Engineer: The surface our minibinder covers mixes exposed aromatic rings with many acidic side chains. It belongs to a cysteine-rich CPCC domain-containing protein from Acinetobacter.

The target sequence is: MLLRNDALNMISRYEVDQMVDSGKLNILIDYWFIFEDENIKINDDLKKFLKENDFSDIAEYSNFFDEVVVIGVIENNKIYSNVYISKKLSEYLGICDVVEGDERNSLYKCPCCEFYSLKTLSEYEICRICKWEDDGSEGITYSFPNKSTLHNYRNIFFKNNKYSLLKQKFIT

The starting binder, 82 residues long, is: SESLKKKVKEVAKVLPGGSAETERLNFIIKRLDYRIKRLDLSDPENREYAEWKVEQIAKLLIELDGPAGTIVYEFFQSLLAQ

Predicted complex (target, then binder):
């Protein structure tokens, strides 16, 4: 038996070890706005650098950023179910342990695809599964950033993506 | 450009802190601003998204009230008019 947070750390470190610098740079850029959080436990020099600069100041990737890239990849992996994380552990490291822990921890259900994928609601977060930008729109109200109503967007999404396949990866 | 980058840094310095609601609004503003910076604005569809995001930022800055609100709003509007 392996705790979810430990499993997340293990698969994410494996994935970072397989990344080329351009992939690491993309993670650094994707998550820059959250790395300024004072509660993130990273070394002080890196924390100061992230507060004093923004991603456009970075000309090339450096191992100086590795600690935050791991955090970003962990954030990417938090949308996956325990079953799917266990599958990744088996494929990457040959570990066959059952992964246990709270899958929904600090996540909200996406109003569109209904998987637990959002850290916030109605705060313009983009769902990583269905790409709905959560602007607080409901039902048949037109949502400008999504160029659709929620109702129509959901119908199109599930027409093109089978729920049974998504359920194998993501959190219900 | 350096001018936009400098203005964004100035906004970050003057945004008020101290309450949970203010911190929530600051985070939403940072999220929207960050996404504008990543758009290729030569694409008209991306310019539409950027205009909408600036409007949302403007509404949130008005709620926060203070010296940054009008300056940042006018700066983003002028940038998108180009």
């Amino acid at each position: 038996m392996l705790l979810r947070n430990d499993a997340l750390n293990m698969i994410s470190r494996y994935e970072v070890d397989q990344m080329v610098d351009s992939g690491k740079l993309n993670i650094l850029i994707d998550y820059w706005f959250i790395f300024e959080d004072e509660n993130i436990k990273i070394n002080d020099d890196l924390k100061k650098f992230l507060k004093e600069n923004d991603f456009s100041d970075i000309a090339e990737y450096s191992n100086f950023f590795d600690e935050v890239v791991v955090i970003g990849v962990i954030e990417n992996n938090k949308i996956y179910s325990n079953v799917y994380i266990s599958k990744k552990l088996s494929e990457y490291l040959g570990i066959c342990d059952v992964v246990e822990g709270d899958e929904r921890n600090s996540l909200y259900k996406c109003p569109c695809c209904e998987f637990y994928s959002l850290k916030t609601l109605s705060e313009y977060e983009i769902c990583r599964i269905c790409k709905w930008e959560d602007d607080g729109s409901e039902g048949i109200t037109y949502s400008f950033p999504n160029k659709s109503t929620l109702h129509n967007y959901r119908n199109i999404f599930f027409k093109n993506n089978k729920y049974s396949l998504l359920k194998q990866k993501f959190i219900t | 450009s350096e001018s936009l980058k400098k203005k964004v840094k100035e906004v970050a310095k003057v945004l008020p802190g101290g309450s949970a609601e203010t911190e929530r609004l600051n985070f939403i503003i940072k999220r929207l601003d960050y996404r504008i910076k990543r758009l290729d604005l030569s694409d008209p569809e991306n310019r539409e998204y950027a205009e909408w995001k600036v409007e949302q930022i403007a509404k949130l800055l008005i709620e926060l009230d203070g010296p940054a609100g009008t300056i940042v709003y006018e700066f983003f509007q002028s940038l998108l008019a180009q």

How do they meet?

Analyst: Binder helix 2 runs across target F33 and F55 and the stretch from E123 to I126, while helix 3 lies against target Y124, F144 and P145. All structures and changes in binding here come from computation, not measurement. I label the target's residues as such; the others are the binder's. Each mutant is made from, and compared with, the working design, meaning the best so far.

Engineer: What do F27L and I28V do in helix 2?

Analyst: This mutant is predicted to bind worse. F27 originally rests against target F33, and I28 against target E123. Shrinking both may loosen that packing, but the mutant has no reliable placement on the target to confirm it.

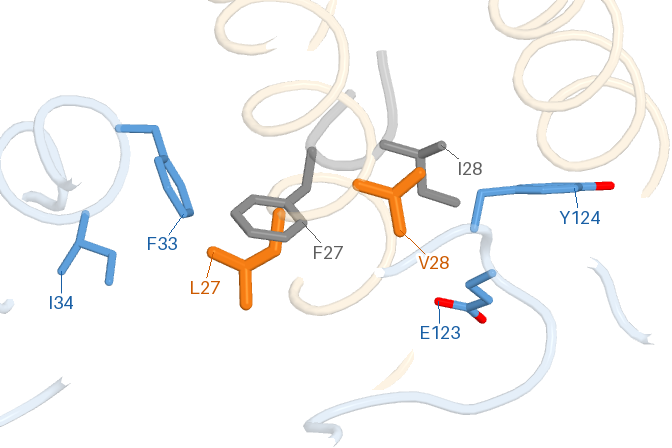
F27L and I28V near target F33, I34, E123 and Y124, with old side chains gray, new ones orange and target residues blue. The close-ups each come from a single predicted structure, whose polar contacts are dashed; the text goes by what most predictions agree on, which may be fewer bonds.

Engineer: How about F27L with R35K and Q56V?

Analyst: It underperforms in silico, so the starting design stays. The mutations alter side chains that lie against target F33, I126 and Y124, respectively. The new binding arrangement is uncertain, and although both mutants so far share F27L, neither isolates it.

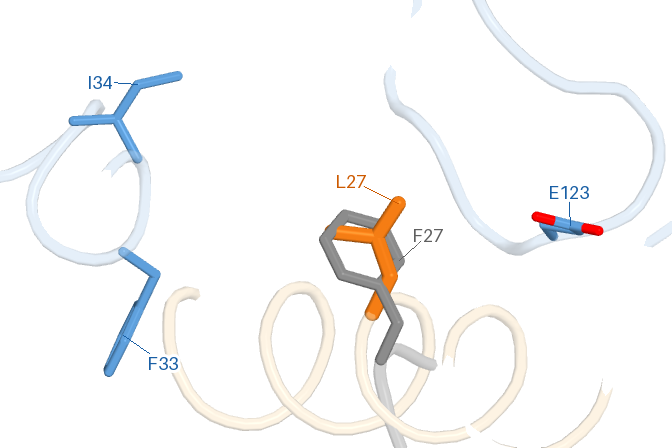
F27L beside target F33, I34 and E123.

Engineer: And I28V, K37L and K53H?

Analyst: They are predicted to boost binding greatly, and this becomes the working design. V28 packs against target Y124 as well as E123. L37 gives up lysine's salt bridge to target D54 but stays on target F55, plausibly a good partner for a nonpolar side chain. In helix 3, H53 replaces a salt bridge to target E133 with a hydrogen bond. Elsewhere, K9 picks up target D54 and R31 meets target F33. The gain belongs to the set.

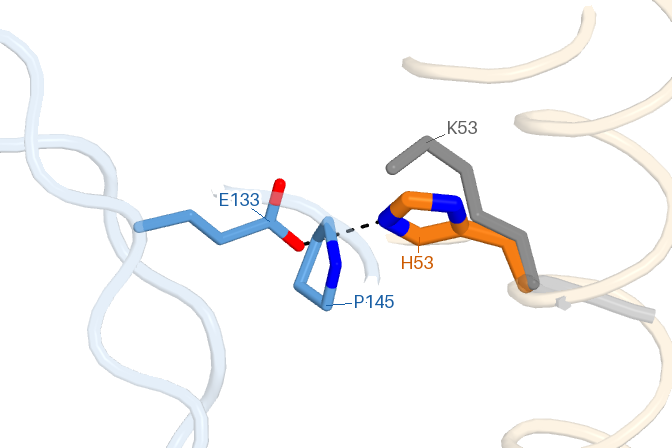
K53H with target E133 and P145.

Engineer: What happens with D33A in helix 2 and E45D in helix 3?

Analyst: The mutant is expected to be a stronger binder, and both mutations carry forward. Position 33 has no lasting target contact either way, and D45 only grazes target K147. Meanwhile, K13 in helix 1 gains a salt bridge to target E36 and hydrogen bonds to the backbone of target L50 and K51. Removing a negative charge may suit this acidic target, though that is an inference.

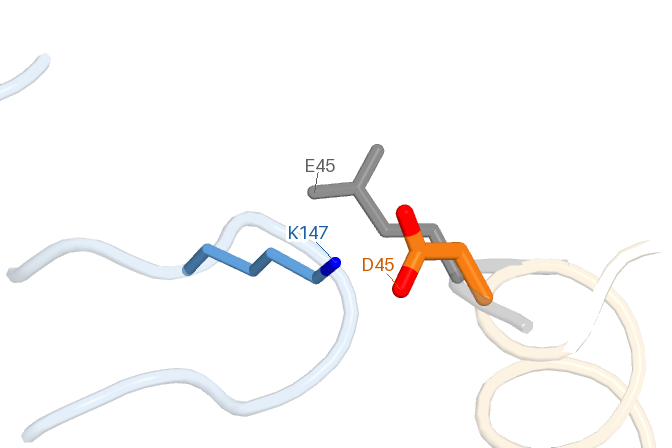
E45D near target K147.

Engineer: What about R31V, R35Y and L60M?

Analyst: Predicted binding is far worse, so they are dropped. In the working design, R31 forms a salt bridge with target E125 and hydrogen bonds to target T120 and the E123 backbone. R35 pairs with target E133 and bonds to the target Y124 backbone. Valine and tyrosine cannot supply those charges, a likely cost, although the mutant cannot be placed with confidence. L60 has no regular target partner to lose.

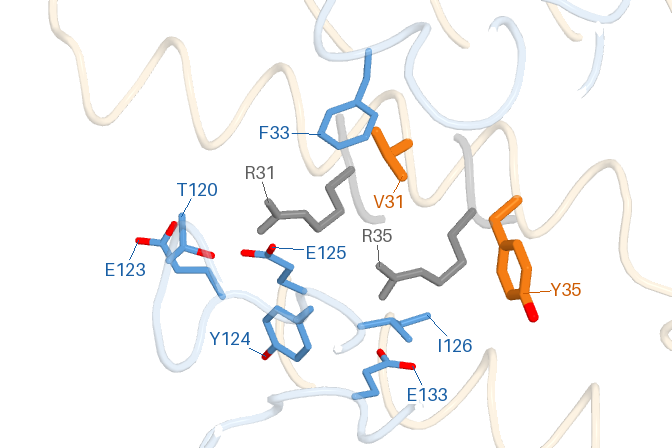
R31V and R35Y laid onto the earlier design's pose, with target T120, E123, Y124, E125 and E133.

Engineer: How do K13R, L37E and W52Y fare?

Analyst: Together they are predicted to be harmless, with no gain to keep. R13 loses lysine's polar contacts, and E37 only brushes target F55. Y52 preserves tryptophan's packing against target Y124, F144 and P145 and adds a hydrogen bond to target D135. Gains and losses may cancel, and either aromatic ring seems to fit at 52.

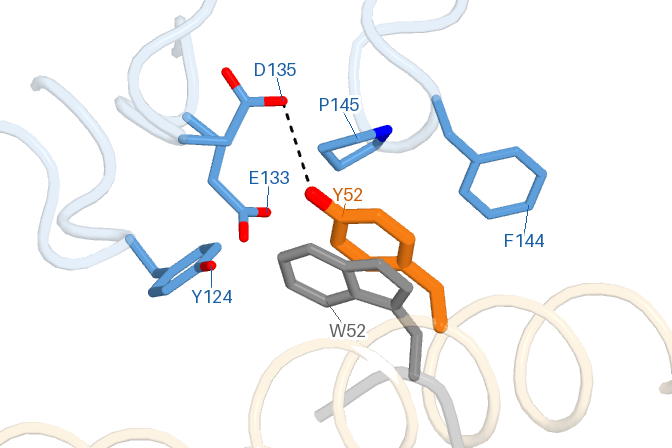
W52Y among target Y124, D135, F144 and P145.

Engineer: Suppose the mutations are F27K, N46D and H53L.

Analyst: Expected binding is about the same, and the working design stands. K27 trades packing on target F33 and I34 for glancing contact with target F33 and D37. L53 cannot keep histidine's hydrogen bond to target E133, and position 46 stays off the interface. R31 also loses its links to target T120 and E125. New packing by Y49 and W52 may compensate.

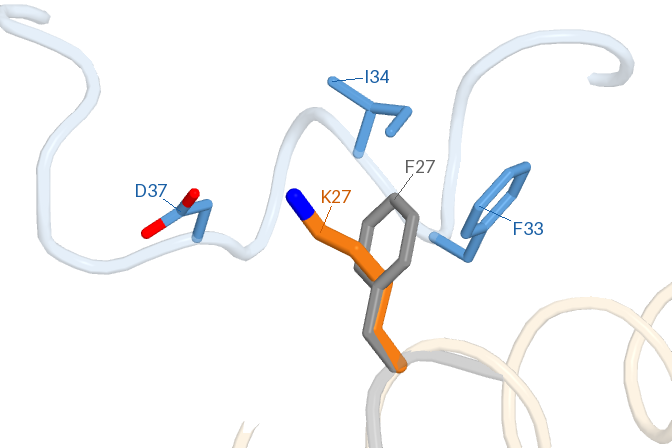
F27K alongside target F33, I34 and D37.

Engineer: What of T22V, P67A and I71T?

Analyst: This mutant outperforms the working design in silico and replaces it. None of these positions, in helix 2, helix 3 and a loop, holds a target contact before or after, and K13 loses its bonds to target E36, L50 and K51. The contacts don't explain the gain. Alanine generally suits a helix better than proline, so an effect on the fold is possible.

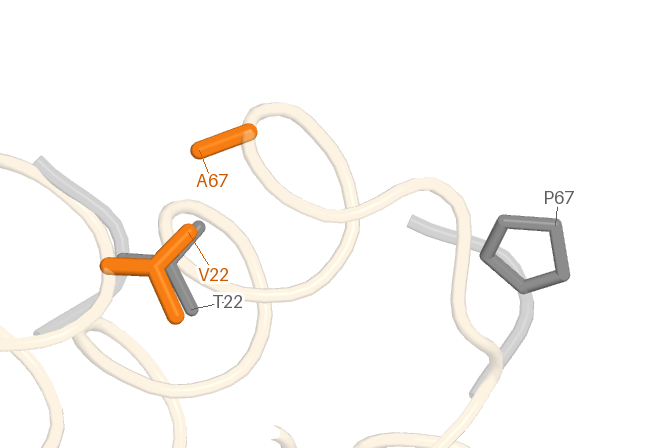
T22V and P67A, with no target residue close enough to be drawn.

Engineer: What follows from R24K, R31N and Y34W?

Analyst: They are predicted to diminish binding sharply and are not kept. K24 retains the salt bridge to target E123, but N31 merely skims target F33, apparently too short for arginine's network. W34 still lies against target W32 and F55 but lacks tyrosine's hydrogen bond to target E36. The binder also shifts, and K9 lets go of target D54 and S56.

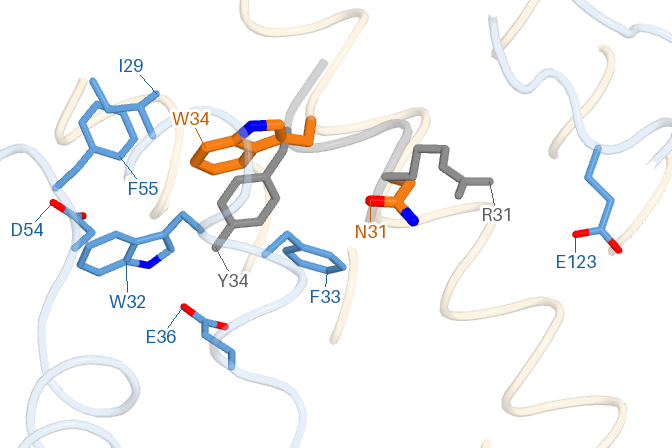
Y34W and R31N with target W32, F33, E36, F55 and E123.

Engineer: And R31W, R35K and E48K?

Analyst: That mutant is expected to be a much weaker binder, so it is set aside. It sits differently on the target: W31 lies against target L25, I29 and I58, and K35 pairs with target D30 instead of E133. Reversing the charge at 48 gives up the salt bridge to target K147. The new contacts apparently cannot replace the original charge pairing.

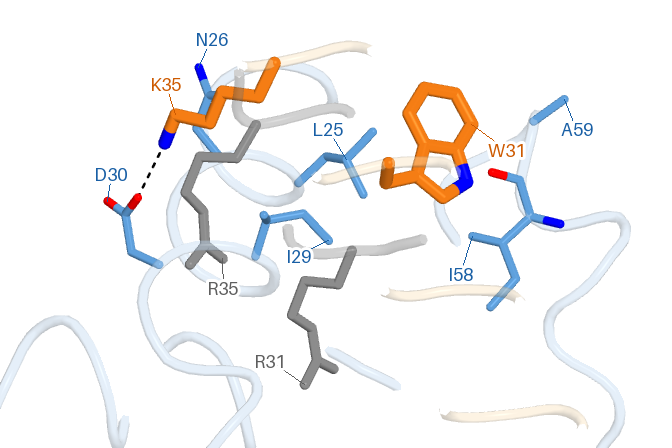
R31W and R35K, with the old binder laid onto the new pose, near target L25, I29, D30 and I58.

Engineer: How does F27R do with L37M and H53L?

Analyst: It comes out about level in silico and is not adopted. M37 keeps leucine's contact with target F55 and reaches target D54. R27 only brushes target F33 and E123, and L53 loses the hydrogen bond to target E133. Again R31 loses contacts while Y49 and W52 gain packing, so neither F27 nor H53 looks indispensable.

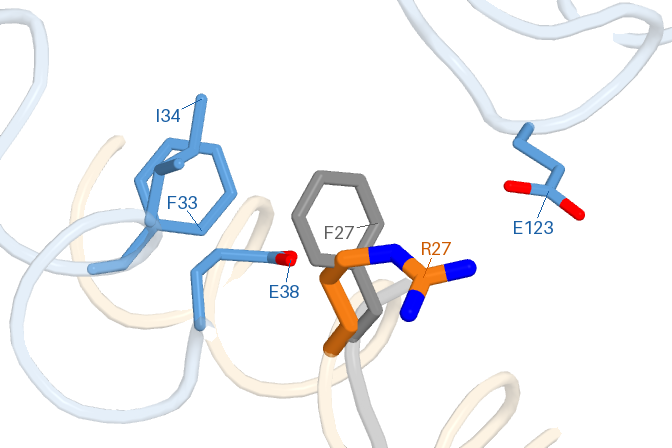
F27R near target F33, I34, E38 and E123.

Engineer: And F27R with K9R and L25A?

Analyst: That combination is predicted to be very harmful and is discarded. R9 leaves target D54 and S56 for target E36, L50 and K51, while R27 pairs with target E123. The binder shifts, and R31 loses target F33, T120 and Y124. Since F27R is tolerated in other company, suspicion falls on K9R, on the combination, or on L25A, which lies off the interface but could affect the fold.

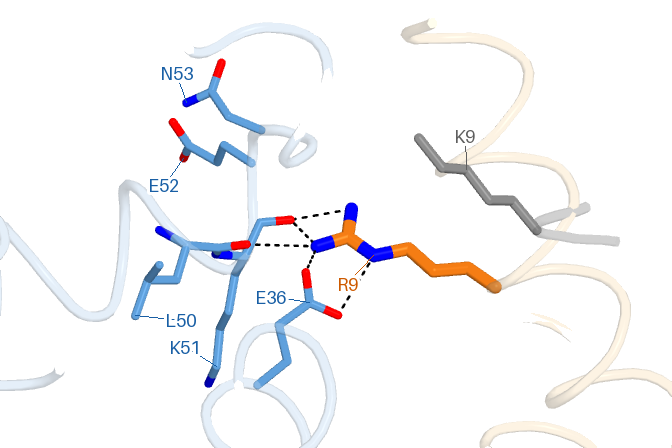
K9R, with the old binder laid onto the new pose, beside target E36, L50 and K51.

Engineer: What do V28H, K30A and Q56I give?

Analyst: They give a mutant predicted to bind far worse, so the working design holds. H28 gains a hydrogen bond to target E123 but loses valine's packing on target Y124. A30 gives up target F33 and the salt bridge to target E36. I56 cannot make glutamine's hydrogen bond to target Y124, and K9 loses its partners too. Any of these losses could contribute.

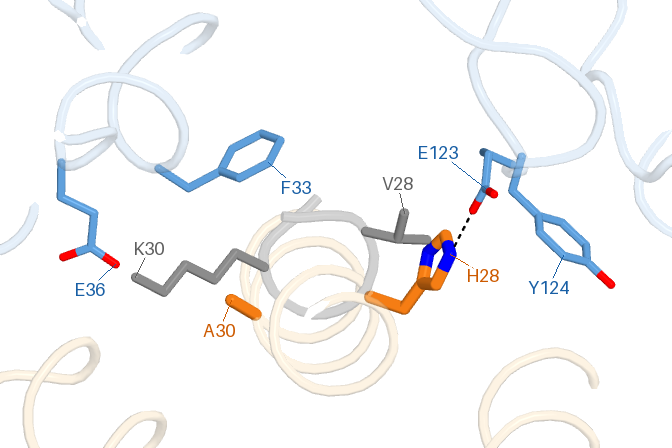
V28H and K30A with target F33, E36, E123 and Y124.

Engineer: How about K9N and F27I?

Analyst: The pair is expected to weaken binding and is left behind. N9 hydrogen bonds to target D54, but without lysine's salt bridge or its bond to target S56. I27 hardly reaches target F33, and R31 loses target T120 and E125. Similar losses at 27 and 31 are tolerated in other mutants, which hints that lysine's charge and reach matter at 9.

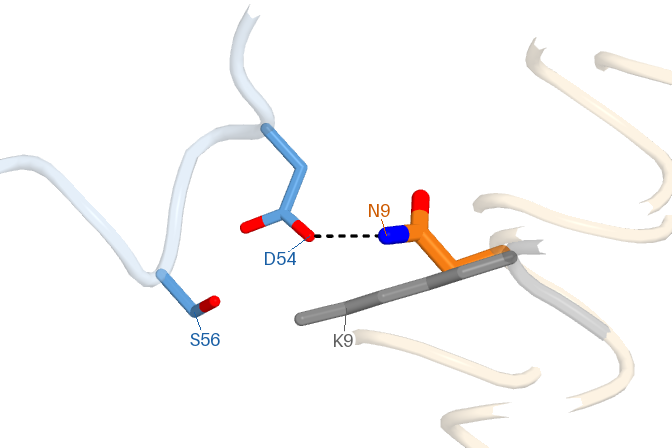
K9N beside target D54 and S56.

Engineer: What happens with R35I, L37M and R38V?

Analyst: The mutant underperforms heavily in silico and is dropped. Its position on the target is unresolved, so only the old contacts offer clues. R35 pairs with target E133, while R38 pairs with target D30 and lies along target I29 and F55. Short, branched, nonpolar replacements offer neither the charge nor the reach. L37M, tolerated earlier, is a less likely cause.

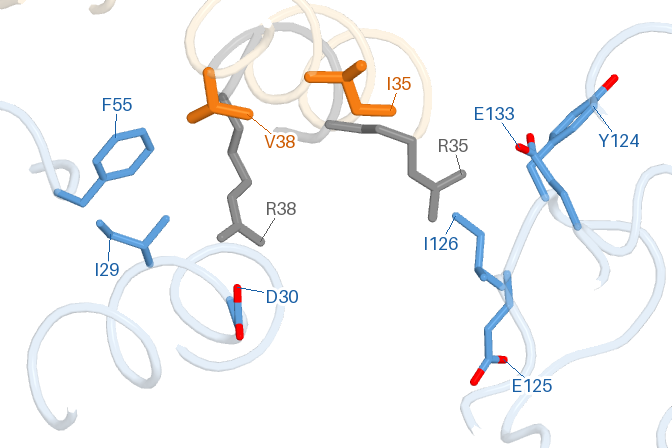
R38V and R35I with target I29, D30, F55, I126 and E133.

Engineer: And V28Y with R31N?

Analyst: A much weaker binder is predicted, and neither mutation stays. Y28 keeps target Y124 but loses target E123, and N31 holds none of arginine's contacts. K9 also parts from target D54 and S56. Valine, tryptophan and asparagine at 31 all accompany large predicted losses, which suggests a need for arginine, though it is never replaced alone.

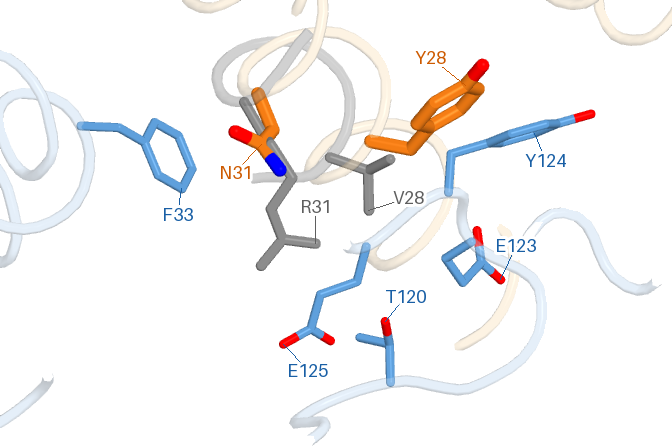
R31N and V28Y among target F33, T120, E123, Y124 and E125.

Engineer: What about A20P, R35I and Y73H?

Analyst: These are predicted to diminish binding greatly, leaving the working design unchanged. I35 loses arginine's contacts with target Y124, I126 and E133. Positions 20 and 73 have no steady target partner before or after, but proline in helix 2 or histidine in helix 4 could disturb the fold, so R35I may not be the whole cause.

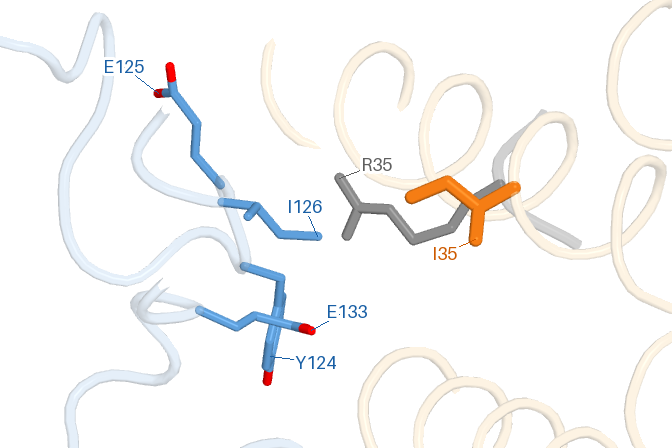
R35I near target Y124, E125, I126 and E133.

Engineer: How do V28I, L37K and H53K fare?

Analyst: The mutant is predicted to bind far worse and is not kept. It restores the starting residues at these positions. I28 keeps valine's partners, and K37 and K53 regain salt bridges to target D54 and E133. However, K9 loses its bonds to target D54 and S56, and R31 its bond to target T120. K37 may compete with K9 for the same acid, so a new salt bridge need not be a net gain.

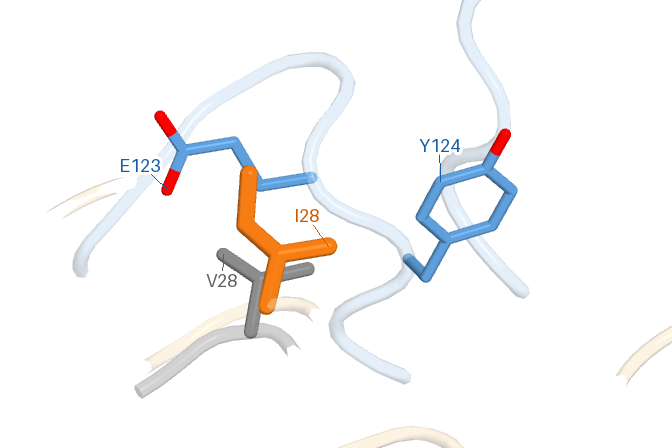
V28I beside target E123 and Y124.

Engineer: Which design is best overall?

Analyst: The one carrying I28V, K37L, K53H, D33A, E45D, T22V, P67A and I71T. It is predicted to bind far better than the start, with a confidently modelled interface.

Its sequence is: SESLKKKVKEVAKVLPGGSAEVERLNFVIKRLAYRILRLDLSDPDNREYAEWHVEQIAKLLIELDGAAGTTVYEFFQSLLAQ

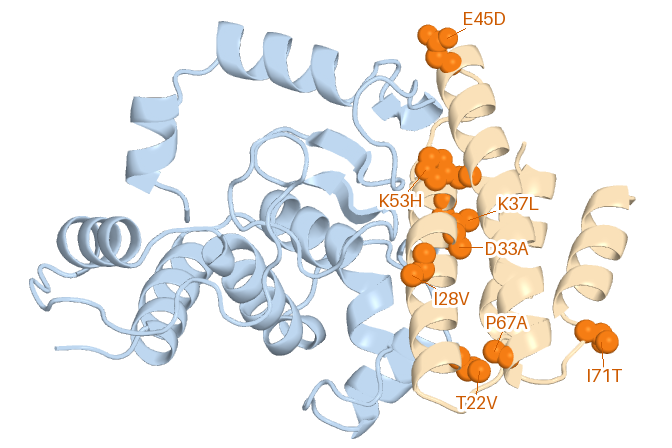
The whole final complex, with the target pale blue, the binder pale orange and side chains that differ from the start as orange spheres.

Engineer: So what does this target want from a binder?

Analyst: The predictions favor long, positive side chains on helix 2 that both pack and reach the target's acids: R31 at target E125, R35 at target E133 and, on thinner evidence, R38 at target D30 and K30 at target E36. They also favor lysine at 9, reaching target D54 and S56.

Around the target's rings, the favored design uses compact V28 and hydrogen-bonding Q56 at target Y124, nonpolar L37 at target F55, and Y34 against target W32, F33 and F55. An aromatic residue at 52 covers target Y124, F144 and P145. Positions 27 and 53 accept some variety.

The predictions argue against replacing the arginines at 31 and 35, against combinations that shift the binder across the surface, and against restoring lysines at 37 and 53 together with isoleucine at 28. Because every mutant combines mutations, these single-position preferences remain inferences.